Q: The target is a Mut7-C RNAse domain-containing protein from an unclassified Zixibacteria organism, possibly just one domain: MKFICDDNLGKLAKYLRVLGYDTLFKSEIEDSELLRIALSDTRIILSRDSKLKTLKSADKIVLIRFYDPVEQLQQVFRELELKPQKNKSFTRCLDCNTELVEISKERCKQRIPPYVFKTQERFLHCGSCDKIFWAGTHVERLFEKLKRFIPD

The starting design is a 77-residue minibinder: NKEEERLIAKLEKIYNQAKAVLDEGDGEEREKKFKKLLREVKKMYRNQDDPEMKHQIRLLLEAILHMYSLFFDDDNQ

Computed backbone of the complex, before any changes:
């Protein structure tokens, strides 16, 4: 299941990426282009713009009813009957949505702080933005926080 | 060298402070504290001329920027 978020849903997009969902975020995108991308790439549109619901493709749109990103995420999971999966966490770059690939800590030793190297074992690389991520602290804390707020 | 070791110890302290700020309650005070740490690291990076020490500061700066993006940065909110 794939998503595209329009304006004002940038944090929701990051949360969905943390949970392992392929999620595009497009600010300042025209409605016609948003619909074209969603249709061609089989994406569910996440939007606060109620005017989108009047279009012929309205069954591919979730109208987001909250301003708080955690409540937005809860709505998406409830309406689409989604469940968080632990093995899906930390599989996508939060910045660019590219799928992350595991990298040995020895291969990235010079690119991570020494106090992180000695305490963390799992490292991930985004081939698109060339960033190194590690799961053991802030991202894992965010994932566990989000999981607590999502109904079973 | 000892100067680099002292720098790394200072950077680790800042890293742990940044993590602790993320664990605090909620609201604008948490973000203000985090931005203050971020500004401190940016200043250290800007003012460092030794390539090896500058590299160590850059690694912390990248980590802190990523934390900021996850917890505070919002494109339209």
């Amino acid at each position: 299941m794939k998503f595209i978020c329009d304006d004002n849903l940038g944090k929701l997009a990051k949360y969905l990426r943390v949970l392992g969902y392929d999620t595009l975020f497009k600010s300042e995108i025209e409605d016609s282009e948003l619909l074209r991308i969603a249709l061609s790439d089989t994406r569910i549109i996440l939007s606060r713009d109620s005017k989108l619901k009047t279009l012929k493709s309205a069954d591919k749109i979730v109208l987001i009813r909250f301003y708080d990103p955690v409540e937005q995420l809860q709505q998406v999971f409830r309406e689409l009957e989604l469940k968080p999966q632990k093995n899906k966490s930390f599989t996508r770059c939060l910045d660019c949505n590219t799928e992350l690939v595991e990298i040995s800590k020895e291969r990235c030793k010079q690119r991570i702080p020494p106090y992180v190297f000695k305490t963390q074992e799992r490292f991930l690389h985004c081939g698109s933005c060339d960033k190194i991520f590690w799961a053991g602290t802030h991202v894992e804390r965010l994932f566990e926080k989000l999981k607590r707020f999502i109904p079973d | 060298n000892k100067e680099e070791e002292r720098l790394i110890a200072k950077l680790e302290k800042i890293y742990n402070q940044a993590k602790a700020v993320l664990d605090e309650g909620d609201g604008e005070e948490r973000e203000k504290k985090f931005k203050k740490l971020l500004r401190e690291v940016k200043k250290m990076y800007r003012n460092q001329d030794d390539p090896e020490m500058k590299h160590q500061i850059r690694l912390l700066l990248e980590a802190i920027l990523h934390m900021y993006s996850l917890f505070f940065d919002d494109d339209n909110q």

How does it sit on the target?

A: Binder helix 1 lies against target Pro114, Tyr115 and Val116 and reaches target Arg141. Helix 3 runs from target Pro113 past Trp134 to His138 and Leu142. All structures and binding changes here are computed predictions, not measurements. Each step replaces binder residues in the template, meaning the best design so far.

Q: Do p.Leu11Phe, p.His55Thr, p.Leu59Glu and p.Leu70Tyr reduce affinity?

A: Yes, predicted affinity decreases, so the template stays. Thr55 loses the hydrogen bond to target Gln110, and Glu59 gives up leucine's packing on target Arg111, Ile112 and Pro113. Tyr70 leaves target Leu94, His138 and Leu142 for Lys145. The binder also sits differently, which obscures individual effects.

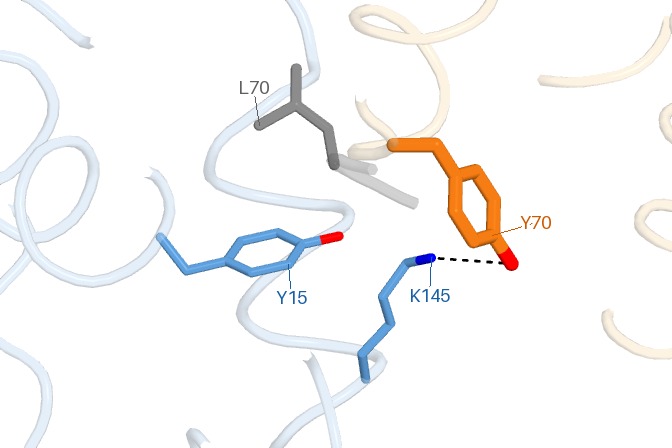
The p.Leu70Tyr site near target Tyr15 and Lys145, with the old binder overlaid on the new pose, the old side chain gray, the new orange and target residues blue. Throughout, dashed lines are the polar contacts of just the one model drawn; the discussion ignores those that don't recur across predictions.

Q: Tell me whether p.Asp23Glu, p.Ala63Lys, p.His66Asn and p.Leu70Glu affect binding.

A: They seem to: modelled binding weakens greatly, and the binder cannot be placed reliably. In the template, Ala63 rests on target Trp134 and Leu70 among target leucines, so burying charges there may be costly.

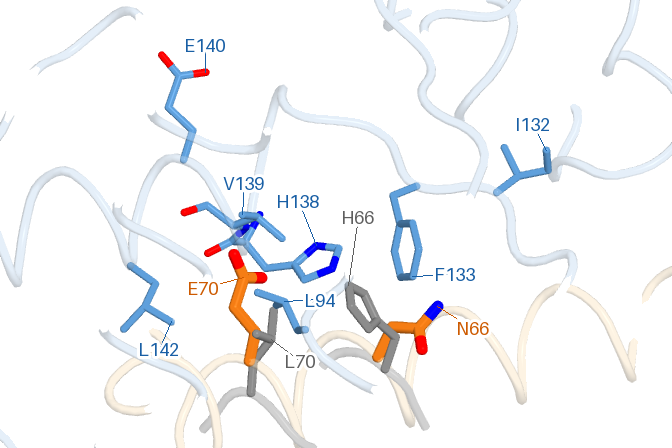
The p.Leu70Glu and p.His66Asn replacements, overlaid on the earlier pose, near target Leu94, Phe133 and His138.

Q: What happens to affinity with p.Lys33Arg, p.Leu60Gly, p.His66Asn and p.Asp75Pro?

A: Predicted affinity holds about steady, and the template is unchanged. Positions 33, 60 and 75 make little contact before or after. Asn66 loses histidine's packing and hydrogen bond with target His138, while binder Asp26 gains a possibly compensating salt bridge to target Lys145.

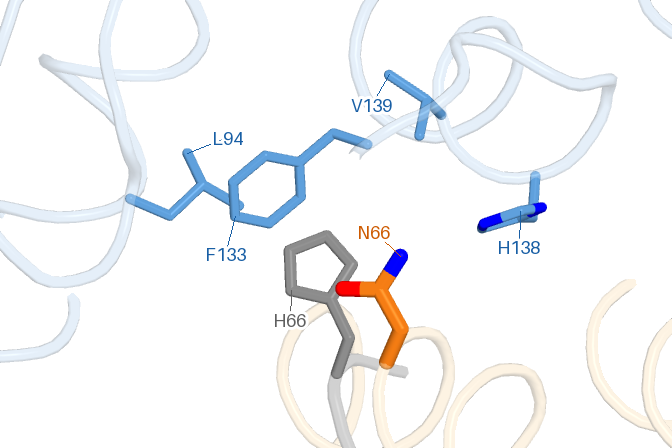
The p.His66Asn site beside target Phe133 and His138.

Q: Does the variant with p.Leu11Ile, p.Leu60Ile, p.Met67Ile and p.Phe71Trp bind more tightly or more loosely than the template?

A: Far more loosely, by prediction, with no dependable pose to explain why. The template sets Leu11 against target Tyr115, and Met67 and Phe71 against target His138. Everything stays hydrophobic, so shape may be at fault: isoleucine branches near the backbone and suits helices less well.

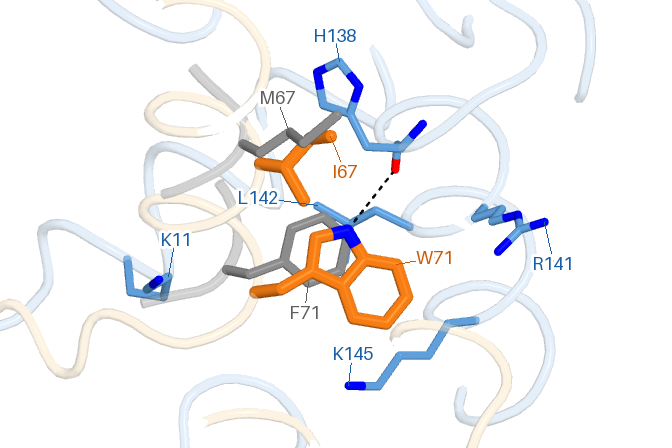
The p.Phe71Trp and p.Met67Ile sites with target His138, Arg141 and Leu142.

Q: Do p.Leu60Gln, p.Ser69Ala, p.Asp73Ser and p.Asp75Glu lower affinity?

A: Yes, computed affinity drops. Ala69 loses serine's hydrogen bond to target Lys14. Yet Gln60 bonds to target Tyr115, the backbone at 69 and 73 bonds to target Lys11, and Glu75 pairs with target Lys14, so the contacts do not readily explain the drop.

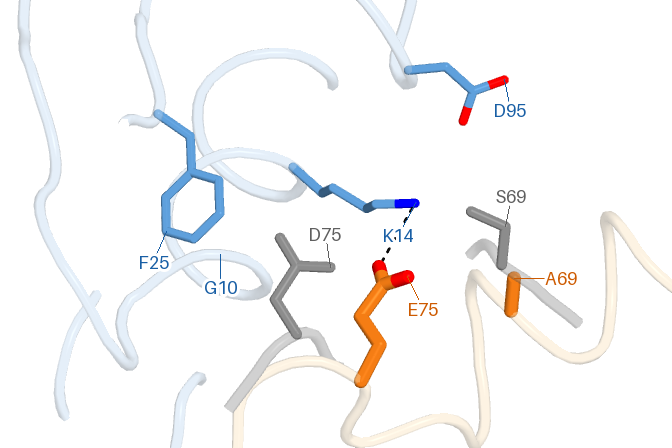
The p.Ser69Ala and p.Asp75Glu sites with target Lys14 and Asp95.

Q: Tell me whether p.Lys19Val, p.His66Asn, p.Phe71Trp and p.Asp75Ala change binding.

A: They appear to: predicted binding improves, and this becomes the template. Trp71 keeps phenylalanine's contact with target Leu142, adds target Arg141 and hydrogen-bonds to the backbone of target His138, which a phenylalanine ring cannot do. Position 75, previously free, settles on target Lys14 and Phe25 and bonds backbone to backbone with target Gly10. Position 19 moves from target Thr137 to Arg141, Asn66 only grazes the surface, and Glu12 loses its salt bridge to target Lys118. No replacement earns sole credit.

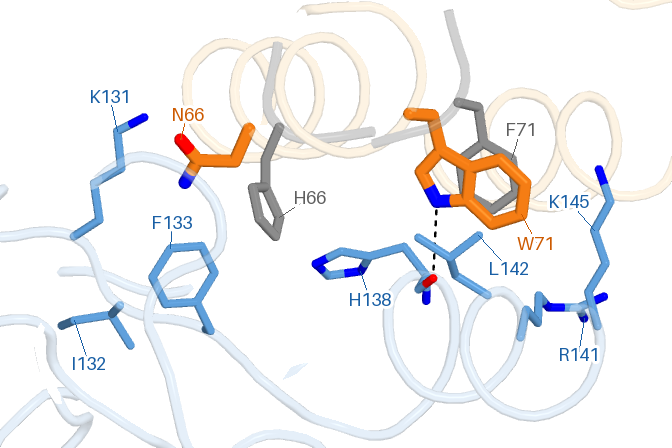
The p.Phe71Trp and p.His66Asn sites with target Phe133, His138, Arg141 and Leu142.

Q: What happens when p.Glu12Lys, p.Leu59Pro, p.Ser69Asn and p.Phe72Asn are introduced?

A: Predicted affinity falls sharply. Pro59 keeps only target Pro113 of leucine's partners, and Asn69 loses the bonds to target Lys14 and Asp95. The binder shifts, parting Ala63 from target Trp134, perhaps because proline distorts helix 3.

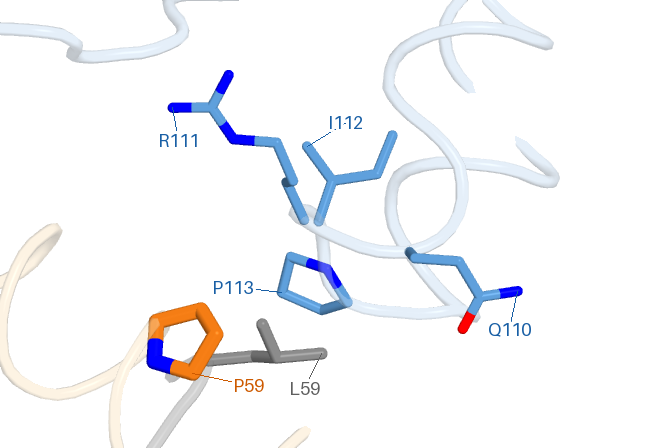
The p.Leu59Pro site with target Arg111, Ile112 and Pro113.

Q: Is binding tighter or looser with p.Leu11Lys, p.Asp23Asn, p.Met67Gln and p.Leu70Met?

A: Much looser in the model, and no trustworthy arrangement emerges. Asn23 lacks the charge that pairs with target Arg141, while Lys11 and Gln67 put polar groups where hydrophobic ones meet target Tyr115 and His138. Any of these could contribute.

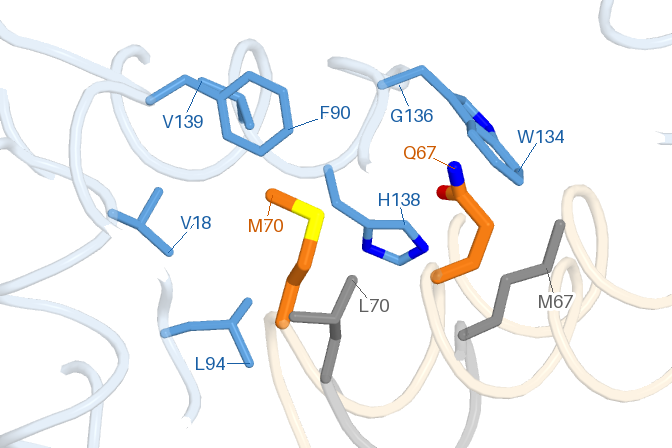
The p.Leu70Met and p.Met67Gln sites with target Leu94, Trp134 and His138.

Q: Do p.Leu11Val, p.Leu60Tyr, p.Trp71Val and p.Asn76Trp reduce affinity?

A: Yes, expected affinity decreases greatly. Tyr60 gains packing around target Pro114, and Trp76 trades target Asp95 for the surface around Lys14 and Phe25. But binder Val11 and Ile8 let go of target Tyr115, and Val71 loses target His138, Arg141 and Leu142. The new contacts apparently cannot replace the old.

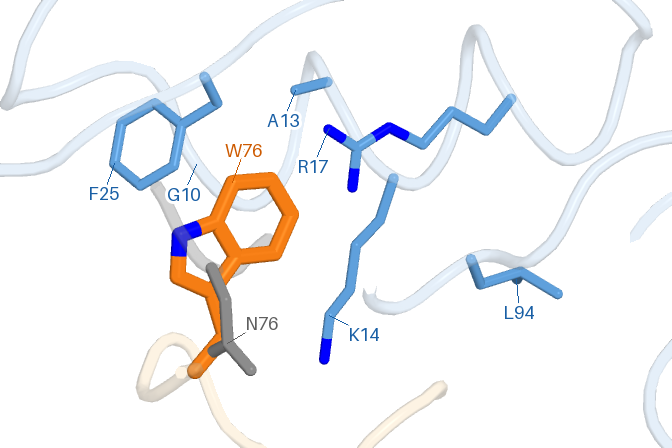
The p.Asn76Trp site near target Lys14, Arg17 and Phe25, with the old binder overlaid on the new pose.

Q: Tell me whether p.Leu11Gly, p.Tyr15Gly, p.Asp74Gln and p.Asn76Asp affect binding.

A: They seem to: computed binding weakens severely, leaving the pose uncertain. In the template, binder Leu11 and Tyr15 cover target Tyr115, and the binder's tyrosine also bonds to target Trp134 and Thr137. Glycines remove those side chains and may loosen helix 1.

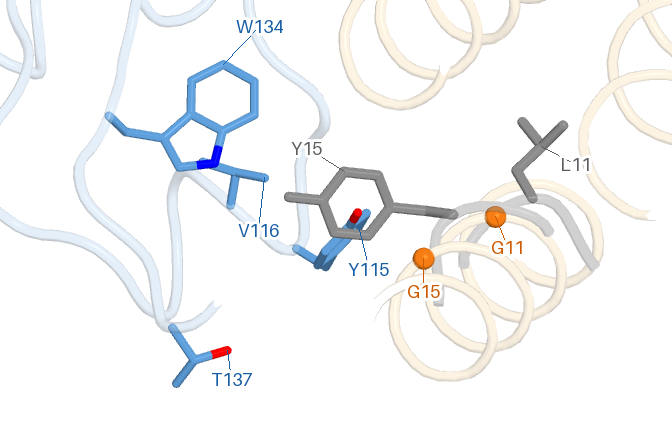
The p.Tyr15Gly and p.Leu11Gly sites with target Tyr115, Val116, Trp134 and Thr137.

Q: What becomes of affinity with p.Val19Ile, p.Leu59Glu, p.Ala63Gln and p.Phe72Tyr?

A: It falls steeply in the prediction. Glu59 again only skims the patch around target Pro113, suggesting that a carboxylate suits it poorly. Gln63 still meets target Trp134, but the binder shifts, and its Ile8 and Tyr15 lose target Tyr115 and Val116 respectively.

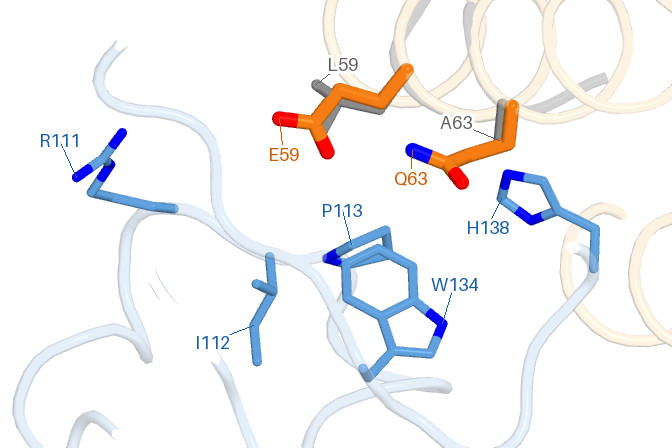
The p.Leu59Glu and p.Ala63Gln sites near target Pro113 and Trp134, with the old binder overlaid on the new pose.

Q: Do p.His55Lys, p.Gln56Asn, p.Leu59Asn and p.Leu60Trp make binding tighter or looser?

A: Far looser, as modelled. Lys55 and Asn59 both bond to target Gln110, and Trp60 rests on target Pro113 and Tyr115, which leucine only brushes. However, Asn56 loses target Pro114, and binder Ile8 and Leu11 come off target Tyr115. The bulky tryptophan may displace helix 1.

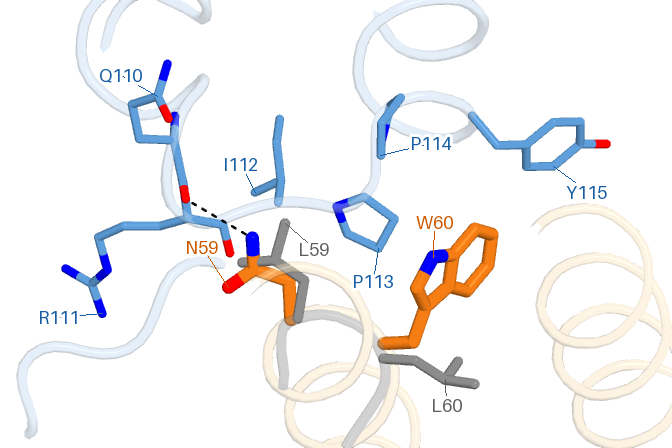
The p.Leu59Asn and p.Leu60Trp sites with target Gln110, Pro113 and Tyr115.

Q: Is affinity reduced by p.Tyr15Val, p.Leu59Met, p.Met67Asn and p.Leu70Tyr?

A: Yes, the predicted loss is large. Binder Val15 cannot make tyrosine's hydrogen bonds to target Trp134 and Thr137, and Tyr70 keeps target Leu94 but loses Phe133 and His138. Asn67 finds new hydrogen bonds, yet the pose moves and binder Ile8 disengages.

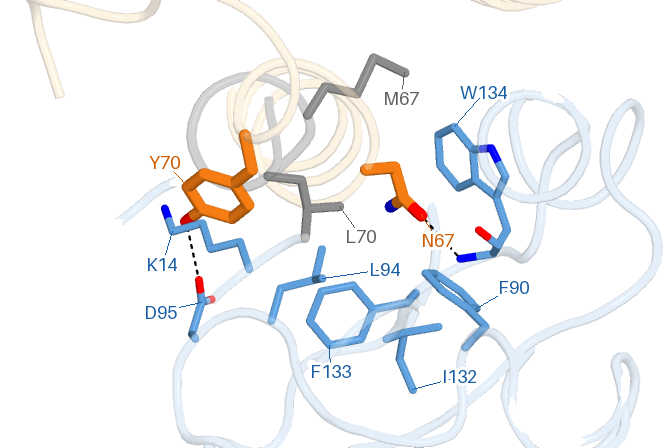
The p.Leu70Tyr and p.Met67Asn sites with target Leu94, Phe133 and Trp134.

Q: Tell me whether p.Ile8Met, p.Val19Trp, p.Trp71Glu and p.Ala75Glu alter binding.

A: They appear to: modelled binding weakens. Met8 keeps isoleucine's partners and Trp19 broadens its contact. Glu71 trades tryptophan's packing for a salt bridge to target Lys145, and Glu75 leaves target Gly10, Lys14 and Phe25. The lost packing plausibly outweighs the gains.

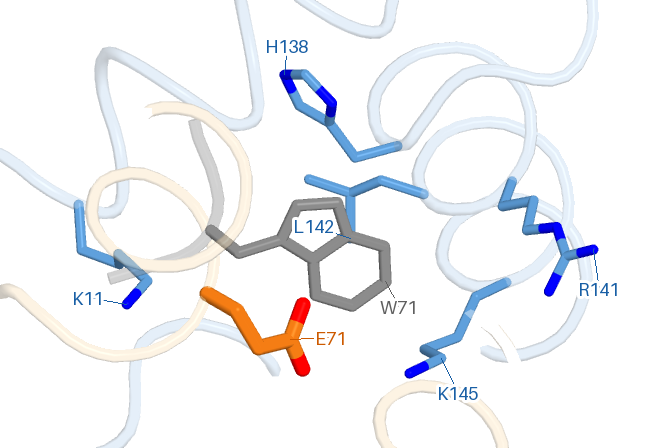
The p.Trp71Glu site with target His138, Arg141, Leu142 and Lys145.

Q: What happens to affinity with p.Glu12Gln, p.Leu60Lys, p.Asp73Glu and p.Asn76Leu?

A: Computed affinity falls a long way, and without a reliable pose the cause is unclear. The replacements may disturb the template's tail, where Asp73 and Asn76 make backbone hydrogen bonds with target Lys14 and Asp95.

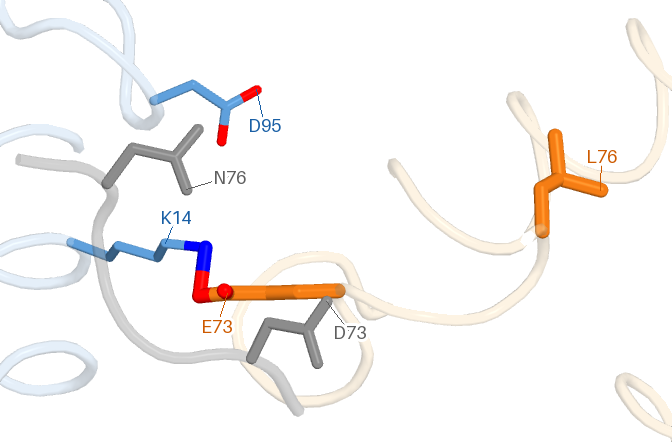
The p.Asp73Glu and p.Asn76Leu sites with target Lys14 and Asp95.

Q: Does the variant with p.Asp23Lys, p.Glu24Tyr, p.Glu31Lys and p.Lys32Arg bind more tightly or more loosely?

A: More tightly, by prediction, and it becomes the template. Position 23 swaps its salt bridge with target Arg141 for one with Glu140, and lies along target Thr137 and His138. Target Arg141 now pairs with binder Asp26 and bonds to the binder backbone at 22, 23 and 25. Tyr24 hardly reaches the target, and Lys31 and Arg32 make no lasting contact, so Lys23 is the likeliest contributor, though it is not tested alone.

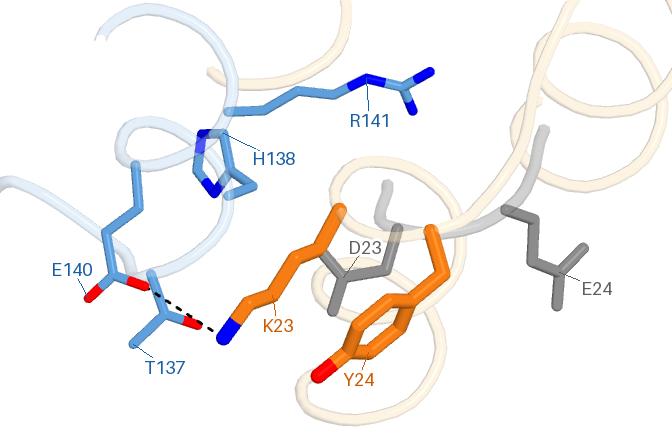
The p.Asp23Lys and p.Glu24Tyr sites with target Thr137, His138, Glu140 and Arg141.

Q: Do p.Gly25Tyr, p.Asp26Gln, p.Ser69Phe and p.Gln77Trp reduce affinity?

A: Yes, predicted affinity decreases sharply. Tyr25 and Gln26 release target Arg141, and Phe69 lacks the hydroxyl that bonds to target Lys14 and Asp95. The pose shifts, taking binder Lys23 from target Glu140 toward Arg141, where like charges probably repel.

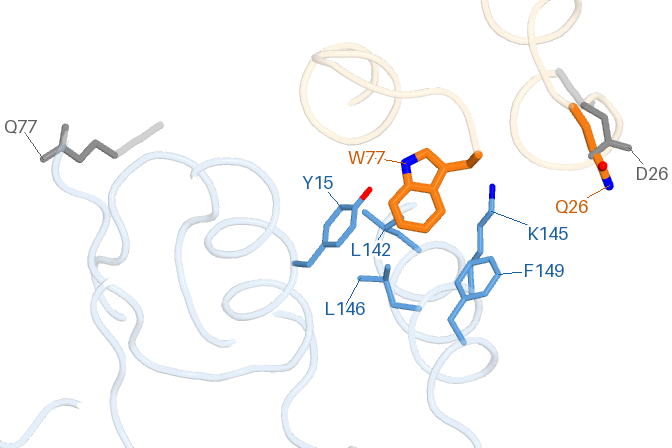
The p.Gln77Trp and p.Asp26Gln sites with target Tyr15, Lys145 and Phe149, the old binder overlaid on the new pose.

Q: Tell me whether p.Leu22Ala, p.Ala63Gly, p.Asn66Met and p.Phe72Arg affect binding.

A: They seem to: expected binding weakens greatly. Ala22 loses target His138, Gly63 scarcely meets target Trp134, and Arg72 brings positive charge near target Lys14. Met66 gains packing on target Phe133 and Trp134, but binder Lys23 loses its salt bridge to target Glu140.

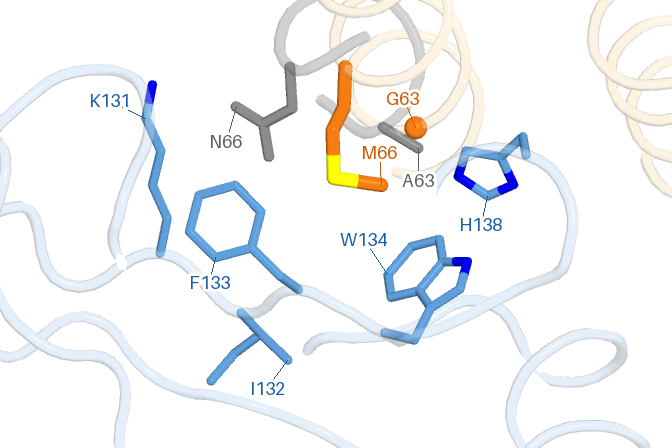
The p.Asn66Met and p.Ala63Gly sites with target Phe133, Trp134 and His138.

Q: Which design comes out best?

A: The one carrying p.Lys19Val, p.His66Asn, p.Phe71Trp and p.Asp75Ala together with p.Asp23Lys, p.Glu24Tyr, p.Glu31Lys and p.Lys32Arg. It is predicted to bind better than the start, and its interface is confidently modelled: NKEEERLIAKLEKIYNQAVAVLKYGDGEERKRKFKKLLREVKKMYRNQDDPEMKHQIRLLLEAILNMYSLWFDDANQ

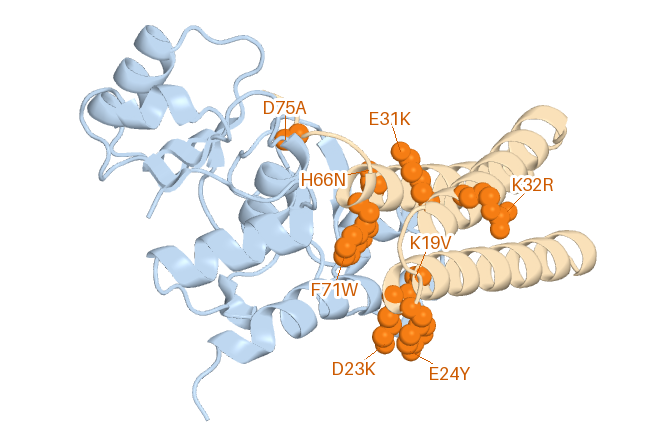
The whole final complex, with the target pale blue, the binder pale orange and side chains that differ from the start as orange spheres.

Q: What does this target want from a binder?

A: Because replacements come in groups, each preference is an inference. The predictions favor hydrophobic Ile8 and Leu11 against target Tyr115, with binder Tyr15 supplying both a ring and a hydrogen bond. Along helix 3 they favor Leu59 on target Pro113, small Ala63 on target Trp134, Met67 on target His138, Leu70 on target Leu94 and a large aromatic at 71 against target Arg141 and Leu142.

Around that core, they favor matched polar partners: Lys23 for target Glu140, Asp26 for target Arg141, and Ser69 for target Lys14 and Asp95. Small Ala75 suits a tail that bonds through its backbone, while position 66 seems to need little contact.

They disfavor charges or glycines in the hydrophobic core, proline within helix 3, and large aromatics at 60, whose new contacts come with helix 1 losing packing on target Tyr115.